Designing an antibody against the Oceanospirillum protein BTE48_06155

The target is UPF0102 protein BTE48_06155 from Oceanospirillum, possibly just one domain of it.

Target sequence: MDKVQSYQMGMEAENYALAYLEQQGLGFSARNVRFKGGELDLVMQHHDVRVFVEVRFRKSNRYGNAAESITSTKQQRLIRAALLYNQRFPTSQPWRIDVVTLTPTTKTGVLNVQWLESAITA

Starting antibody Fv: VH: QVQLQQSGPGLVKPSQTLSLTCTVAGGSISSRGLDWSWIRQPAGKGLEWIGRIDDSESTYYNPSLKSRVTISVDTSKNQFSLRLSSVTAEDTAVYYCARNINNRAKVIRRMDVWGKGTTVTVSS VL: AIRMTQSPSSLSASVGDRVTITCQASQDIFFKVNWYQQKPGKAPKLLIYVANLLYTGVPSRFSGSGFGTDFTFTISSLQPEDIATYYCQQSYSDSDTFGQGTKLEIK

The predicted pose of the binder on its target:
């Protein structure tokens, strides 16, 4: 187990997700925003909507669903962090929580990207 | 639309300094998230990155050329420049300038706009 | 210093063929590879960035893949206007190192 390599992998997954979402028309607002009990990977803007993005990097796509790997506890922490962010940076705009899952395949190193809009609801 | 307009002499004598200028049209050289790069290509050969200057005027150079290269920005003229000192025949190439666009987090860098190139010959 | 090694150095293919070019980085660069097309006598053009994102206006027959050290650039159905030299370039380090290029010709 290499903690440095795992941290770098997480950061690079976020970097890729940011580039992907920018190509889809979202604007960057903030990243790695920390609150007591929760953290936001990316905060983005899509038209008049504030978008909180959870980035997941799967080591294998053989079995499992990245959306299913987000526990109810983690989902509640994301919702809490989003609400705290909105308190600190008030907005009249609607907001949502999206999930971007990145899965390299084992055969070719092909990166599979799944973007689920509004994947986590309060 | 941003365009890059190259200027500078096409013939330089050995041991002299090559000076090239790239003018940004249709945009501002001072825009955040944009770096400015120089690349060269000897005839029949591949692309060689020379260096870049970022939006804070920090410079990054190819280690093999670092001792001879200076890249600078003149914001009043919307230009960036390359100086390559002590040239030899091995510096004969087509020289390109390029815009290096980065995202706001400055972690995704790519060269999205290129100048047309300036052929530079180093000869007696 | 990160080295980028392309294979093959040159290839010939027929219109309609699937073309594959590979690029190997000397260290893990994750997905931070860009691909450029240079037609004869012209400046390079960006086709793909961060391994597999198509730049604006690039036809869908162009694609990229890979993660880590091994990257692939693919033209799904070769067209006559695809005669060019193709370059990979890493953007992981402070240097923007190019591969040596792959010259593509039509039979």
């Amino acid at each position: 187990m290499d903690k440095v390599q795992s941290y770098q992998m997480g950061m690079e997954a976020e970097n890729y997700a940011l580039a992907y979402l920018e190509q889809q028309g979202l604007g960057f607002s903030a990243r790695n925003v920390r609150f007591k009990g929760g953290e936001l990977d990316l905060v983005m803007q899509h038209h008049d909507v504030r978008v909180f993005v959870e980035v997941r990097f799967r080591k294998s796509n053989r079995y499992g669903n990245a959306a299913e790997s987000i526990t109810s506890t983690k989902q509640q922490r994301l919702i809490r962090a989003a609400l705290l962010y909105n308190q600190r940076f008030p907005t009249s705009q609607p907001w949502r929580i999206d999930v971007v899952t990145l899965t390299p395949t084992t055969k070719t190193g092909v990166l599979n990207v799944q973007w689920l809009e509004s994947a986590i609801t309060a | 639309q941003v365009q890059l307009q190259q200027s500078g002499p096409g013939l330089v004598k050995p041991s002299q300094t090559l000076s090239l200028t790239c003018t940004v049209a249709g945009g501002s050289i001072s825009s955040r998230g944009l770096d400015w790069s120089w690349i060269r290509q000897p005839a029949g050969k591949g692309l060689e990155w020379i260096g870049r200057i970022d939006d804070s005027e920090s410079t990054y150079y190819n280690p093999s050329l670092k001792s001879r290269v200076t890249i600078s920005v003149d914001t009043s003229k919307n230009q960036f420049s390359l100086r390559l000192s002590s040239v030899t025949a091995e510096d004969t190439a087509v020289y390109y300038c390029a815009r290096n666009i980065n995202n706001r987090a400055k972690v995704i860098r790519r060269m999205d706009v290129w100048g047309k190139g300036t052929t530079v010959t180093v000869s007696s | 210093a990160i080295r980028m090694t392309q294979s093959p150095s040159s290839l010939s293919a027929s219109v309609g063929d699937r073309v594959t070019i590979t690029c190997q980085a000397s260290q893990d660069i994750f997905f931070k590879v860009n691909w450029y097309q240079q037609k004869p006598g012209k400046a390079p053009k960006l086709l793909i960035y961060v391994a597999n994102l198509l730049y604006t206006g690039v036809p869908s027959r162009f694609s990229g893949s890979g993660f880590g050290t091994d990257f692939t650039f693919t033209i799904s159905s070769l067209q006559p206007e695809d005669i060019a030299t193709y370059y990979c370039q890493q953007s992981y380090s402070d240097s923007d190192t190019f591969g040596q290029g792959t010259k593509l010709e039509i039979k």

Every structure and every change in binding described here comes from computation, with nothing measured in the lab.

The first design makes the mutation L:F30Q and scores far below the starting sequence. (H: and L: mark the antibody's heavy and light chains, unprefixed residues belong to the target, and numbering runs sequentially along each chain.) L:Phe30, in CDR-L1, rests against Gln8, Met9 and Glu12. With glutamine there, the antibody cannot be placed on the target with confidence. A flexible, polar amide is probably a poor substitute for the ring's broad nonpolar face.

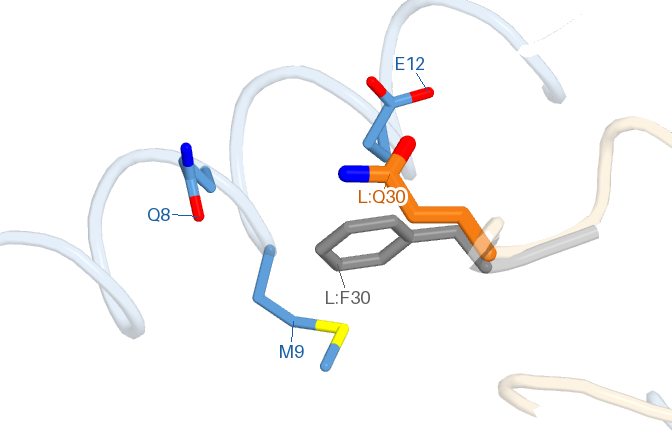
L:F30Q overlaid on the starting pose near Gln8, Met9 and Glu12, with the old side chain in gray, the new one in orange and target residues in blue. In every panel, a dashed line is a polar contact in that particular model; the text goes by what most predictions agree on, which may be fewer bonds.

H:I108K, in CDR-H3, also scores far below the start. The isoleucine lies against Asn15 and Ala19 on a target helix, while the lysine version yields no reliable binding geometry. The small methyl group of Ala19 suits a hydrophobic neighbor, and tucking a charge against it is likely to be costly.

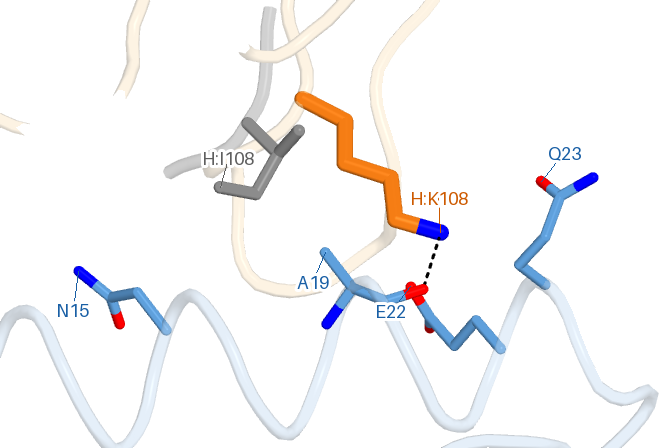
H:I108K shown with Asn15, Ala19, Glu22 and Gln23.

Next door, H:V107Y scores below the start. Tyrosine leans on Asn15 just as valine does, so the extra bulk finds no new partner. Elsewhere, L:Asn52 stops packing against Tyr16, which suggests that accommodating the ring disturbs the fit.

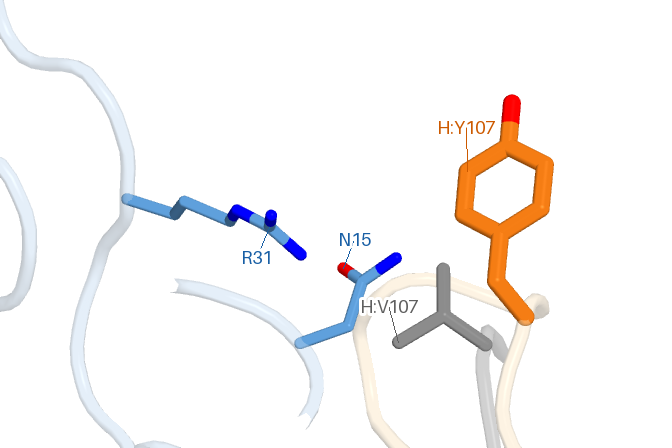
H:V107Y beside Asn15 and Arg31.

Combining H:N103L with L:K32Y gives a design that scores above the start. In CDR-H3, H:Asn103 only grazes Leu18 and Glu22, whereas leucine settles against Glu22. In CDR-L1, L:Lys32 gives up its salt bridge to Glu12, and the tyrosine both hydrogen-bonds to and packs against Glu12 and Asn15. That broader engagement may outweigh the lost charge pair and some lost packing on Tyr16, Ala19 and Phe57, though the credit cannot be divided between the mutations. Both are kept, and this becomes the parent sequence, the best design so far on which new mutations are made.

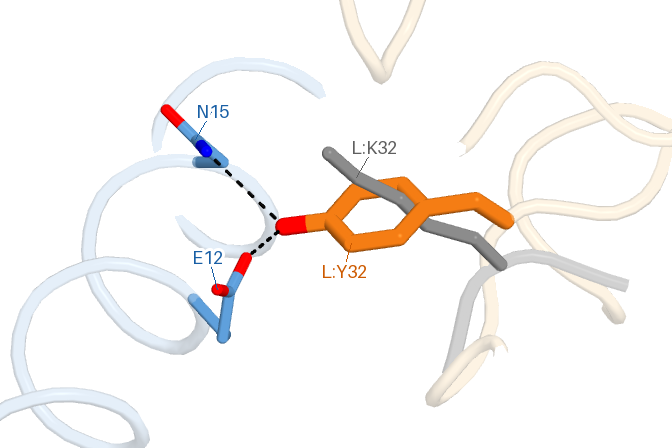
L:K32Y with Glu12 and Asn15.

H:A105K scores below the parent sequence. This CDR-H3 alanine sits at the fringe of Asn15, Leu18 and Arg31, and the lysine makes no lasting contact with the target. H:Ile108 regains Ala19, but H:Leu103 slips off Glu22 and L:Tyr32 no longer packs against Asn15. The long, charged side chain seems to unsettle these contacts while adding nothing itself.

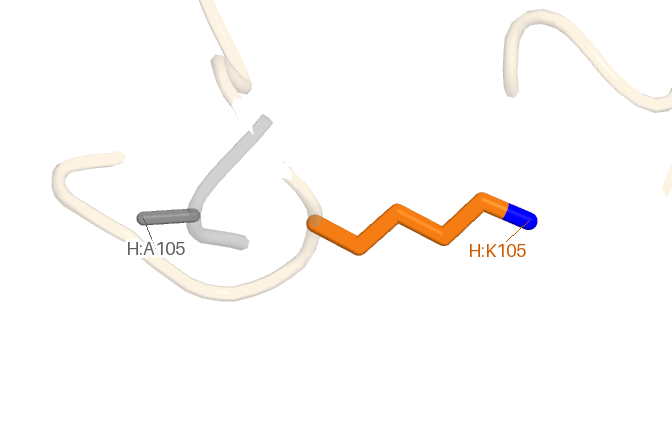
H:A105K, with the previous antibody overlaid on the new pose and no target residue near enough to draw.

H:I108L scores above the parent sequence and is carried forward. Isoleucine here touches Asn15 and Leu18, while leucine touches Asn15 and Ala19. H:Arg104 takes up the packing on Leu18 and L:Phe67 reaches Pro104, although H:Leu103 loses Glu22. Unlike lysine, leucine keeps the position hydrophobic, and branching farther from the backbone may let it fit the helix more comfortably than isoleucine.

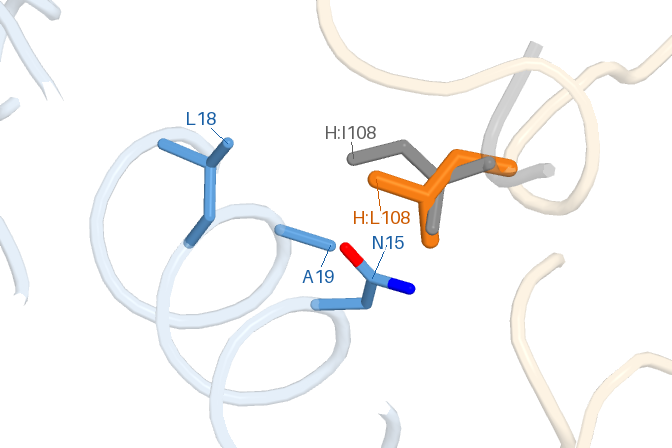
H:I108L against Asn15, Leu18 and Ala19.

L:F30E scores far below the new parent sequence. The phenylalanine covers Met9 and Glu12, and replacing it with glutamate leaves no trustworthy model of the complex. Repulsion from Glu12 could contribute, but neutral glutamine also scores far below phenylalanine, so losing the nonpolar ring is the likelier common cause.

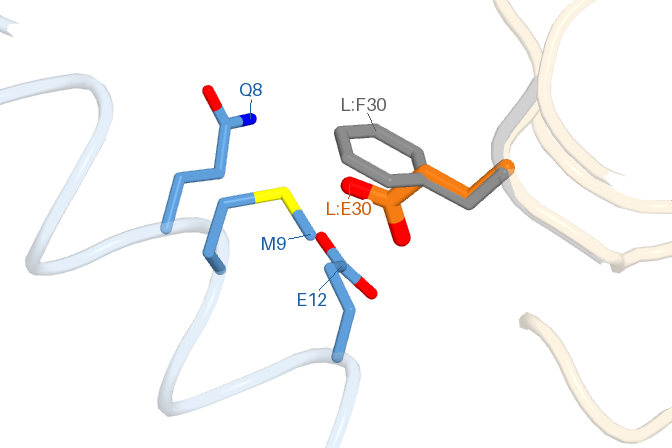
L:F30E overlaid on the parent's pose near Gln8, Met9 and Glu12.

The pair L:Y32Q and L:L53D scores far below the parent sequence too. It removes the tyrosine that engages Glu12 and Asn15, along with the CDR-L2 leucine that lies across Ala19, Tyr20 and Gln23. No convincing pose emerges. Glutamine can hydrogen-bond but has no ring to pack with, and aspartate brings a charge to a largely nonpolar patch, so either could be responsible.

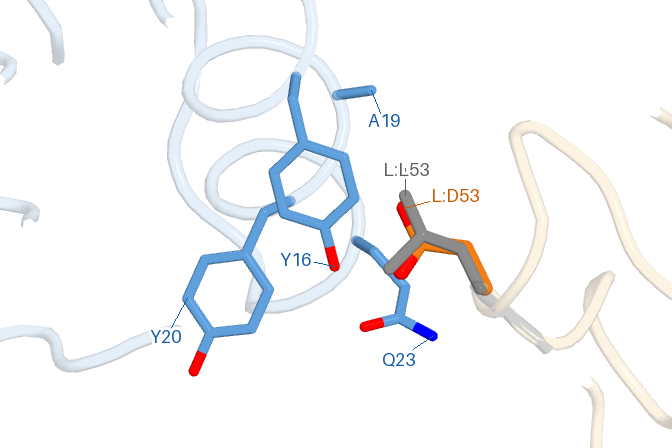
L:L53D overlaid on the parent's pose near Tyr16, Ala19, Tyr20 and Gln23.

L:F31Y, in CDR-L1, scores below the parent sequence. Phenylalanine packs against Glu12, Tyr16 and Leu111. Tyrosine keeps Glu12 and Tyr16, trades Leu111 for Met9 and adds a hydrogen bond to the backbone of Glu12. Contacts elsewhere reshuffle, with H:Arg104 leaving Leu18 and H:Leu108 picking it up. The new bond may not repay the cost of taking a hydroxyl out of water and into these hydrophobic surroundings.

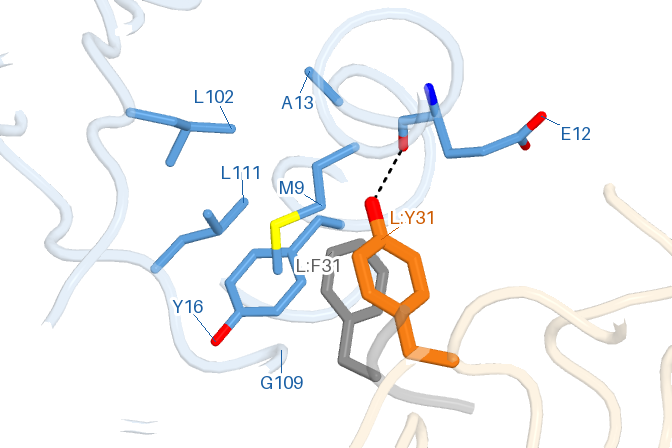
L:F31Y among Met9, Glu12, Ala13, Tyr16, Leu102, Gly109 and Leu111.

With L:Y32G and L:L53I together, the design scores far below the parent sequence. Glycine has no side chain to hold Glu12 and Asn15, and isoleucine keeps Ala19 and Gln23 but misses Tyr20. The antibody shifts, with H:Arg104 coming away from Leu18 and Phe28, and H:Leu108 from Ala19. Deleting the tyrosine ring is the more drastic change chemically, but this design cannot separate the two effects.

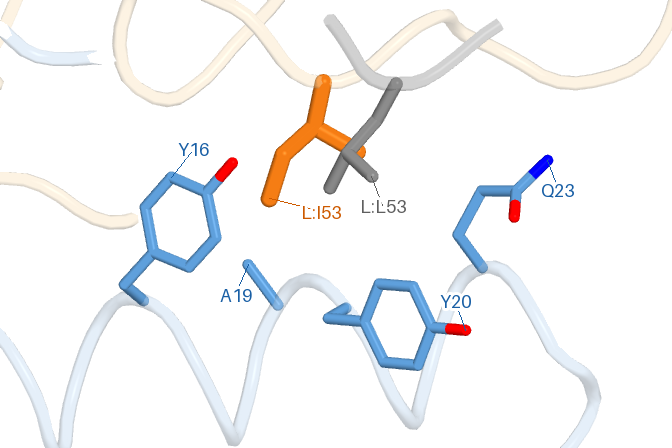
L:L53I with Tyr16, Ala19, Tyr20 and Gln23.

H:R104Q paired with L:L53R likewise scores far below the parent sequence. H:Arg104, in CDR-H3, lies along Leu18 and Phe28 and forms a salt bridge with Glu22, roles that a shorter, neutral glutamine would struggle to fill. Meanwhile, arginine replaces the leucine over Ala19, Tyr20 and Gln23 with a charged group. The placement of the antibody becomes uncertain, and one or both mutations could be the cause.

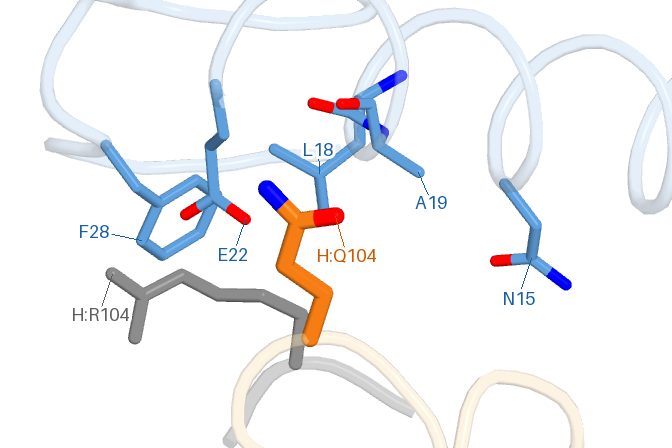
H:R104Q overlaid on the parent's pose near Asn15, Leu18, Ala19, Glu22 and Phe28.

The framework mutation L:Y49H scores about level with the parent sequence and is not kept. The tyrosine only brushes Ala19 and Gln23 at this stage, while histidine hydrogen-bonds to Gln23. The pose moves and H:Arg110 gains a salt bridge to Glu22, but L:Phe31 loses Leu111 and L:Leu53 loses Gln23. The gains and losses appear to cancel.

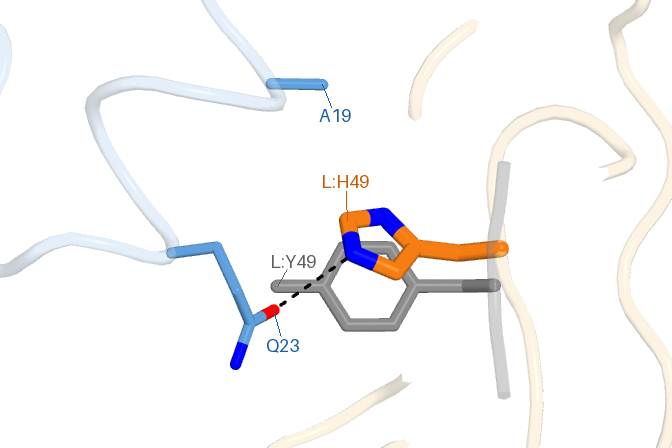
L:Y49H beside Ala19 and Gln23.

A design with both L:F31M and L:V50M scores below the parent sequence. L:Met31 keeps Glu12 and Tyr16 and swaps Leu111 for Met9. In CDR-L2, L:Val50 touches only Tyr16, whereas methionine also reaches Asn15 and Ala19. The antibody shifts, gaining hydrogen bonds to Gln8 and the Gly109 backbone while other residues lose packing on Leu18, Ala19 and Pro104. Flexible methionines may fit less snugly despite their reach, though neither is tested alone.

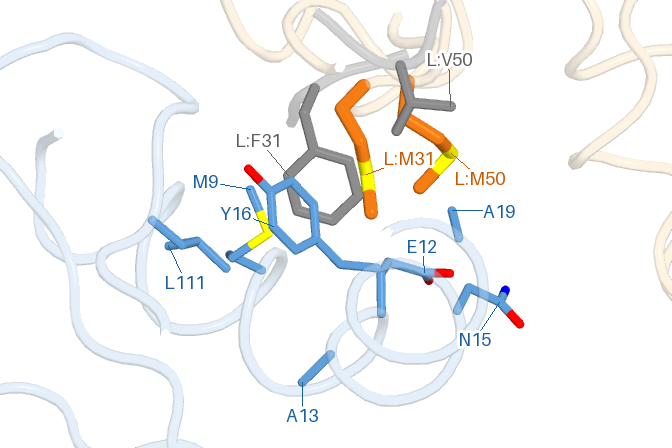
L:F31M and L:V50M with Met9, Glu12, Ala13, Asn15, Tyr16, Ala19 and Leu111.

L:Y32W scores far below the parent sequence. Like tyrosine, tryptophan packs against Glu12 and Asn15 and hydrogen-bonds to Glu12, and it even extends to Tyr16. The hydrogen bond to Asn15 disappears, however, and H:Leu108 loses Ala19. These modest changes do not fully explain so large a drop, but an aromatic ring alone seems insufficient here. Tyrosine's size and hydroxyl placement may both matter.

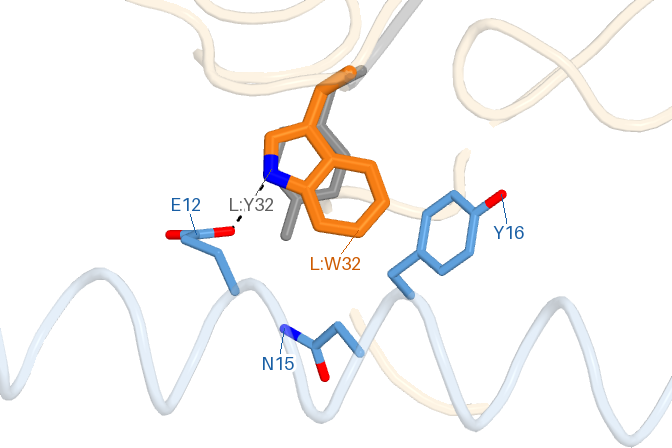
L:Y32W against Glu12, Asn15 and Tyr16.

L:L53F scores above the parent sequence and takes its place. Leucine spans Ala19, Tyr20 and Gln23, while phenylalanine lies against Tyr16, Ala19 and Tyr20. A flat, nonpolar ring plausibly suits a patch made of tyrosines and a small alanine. The pose adjusts so that H:Leu103 packs on Glu22, H:Arg110 forms a salt bridge with it and H:Leu108 moves from Ala19 to Leu18. Similar heavy-chain gains accompany L:Y49H without an improvement, which points to the ring's own packing as the benefit.

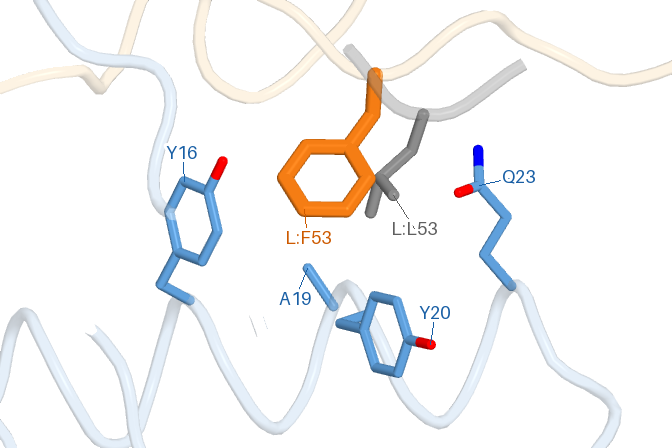
L:L53F against Tyr16, Ala19, Tyr20 and Gln23.

H:R110W, in CDR-H3, scores below this parent sequence. The salt bridge to Glu22 is lost, and tryptophan makes only glancing contact with that residue. The light chain also loses contacts with Tyr7, Met9 and Lys107. A positive charge seems more useful than bulk beside this glutamate.

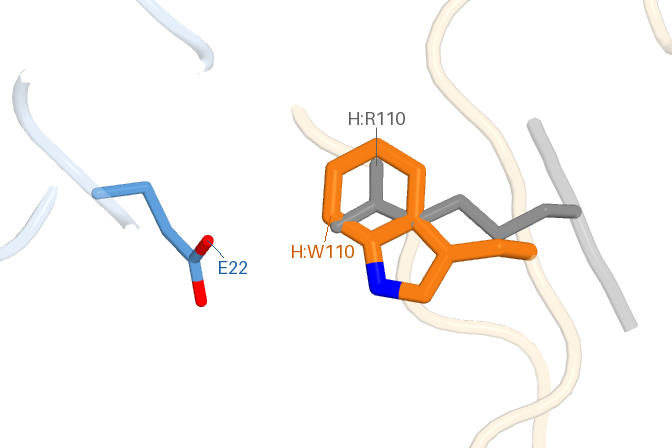
H:R110W beside Glu22.

The best design overall carries H:N103L, H:I108L, L:K32Y and L:L53F. It scores far above the starting sequence and its interface is modelled with confidence, although whether it really binds is unknown.

Final sequence: VH: QVQLQQSGPGLVKPSQTLSLTCTVAGGSISSRGLDWSWIRQPAGKGLEWIGRIDDSESTYYNPSLKSRVTISVDTSKNQFSLRLSSVTAEDTAVYYCARNINLRAKVLRRMDVWGKGTTVTVSS VL: AIRMTQSPSSLSASVGDRVTITCQASQDIFFYVNWYQQKPGKAPKLLIYVANFLYTGVPSRFSGSGFGTDFTFTISSLQPEDIATYYCQQSYSDSDTFGQGTKLEIK

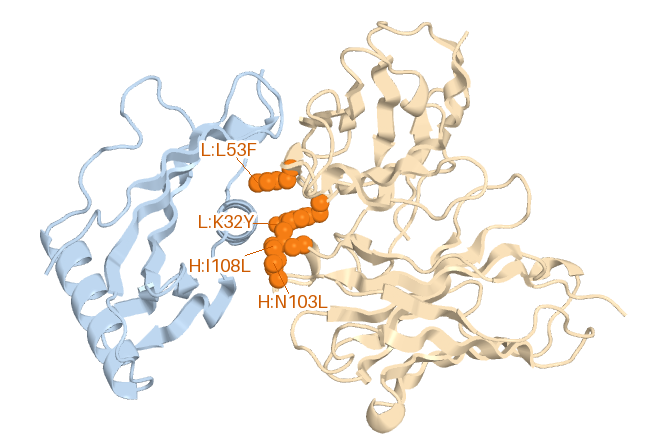
The final complex, with the target in pale blue, the antibody in pale orange and the side chains that differ from the start as orange spheres.

The predictions favor a binder that lays aromatic side chains along the target's helix from Glu12 to Gln23 and the loop just before it. That means phenylalanine at L:30 against Tyr7 and Glu12, at L:31 against Met9, Glu12 and Tyr16, and at L:53 against Tyr16, Ala19 and Tyr20. At L:32, the best-scoring designs have a tyrosine that packs on Glu12 and hydrogen-bonds to Asn15.

From CDR-H3, they favor leucine at H:108 against Asn15 and Leu18, and arginine at H:110 to pair with Glu22. H:Leu103 on Glu22 and H:Arg104 on Phe28 are also in the best design, though neither is tested in isolation. Other modelled contacts are never mutated, so their importance is unknown: L:Asp28, L:Asn52 and L:Leu54 add hydrogen bonds, L:Ser65 and L:Gly66 meet the loop at Lys107 and Thr108, and L:Phe67 packs against Val4, Tyr7, Met9 and Gly109.

The predictions argue against polar replacements at L:30, a hydroxyl at L:31, lysine at H:105 or H:108, and bulky aromatics at H:107 or H:110. They also disfavor tryptophan at L:32 and, on the weaker evidence of paired mutations, charge at L:53. An extra hydrogen bond or a longer reach is no guarantee of stronger predicted binding, and the modelled gains come from side chains whose shape and polarity appear to match the patch beneath them.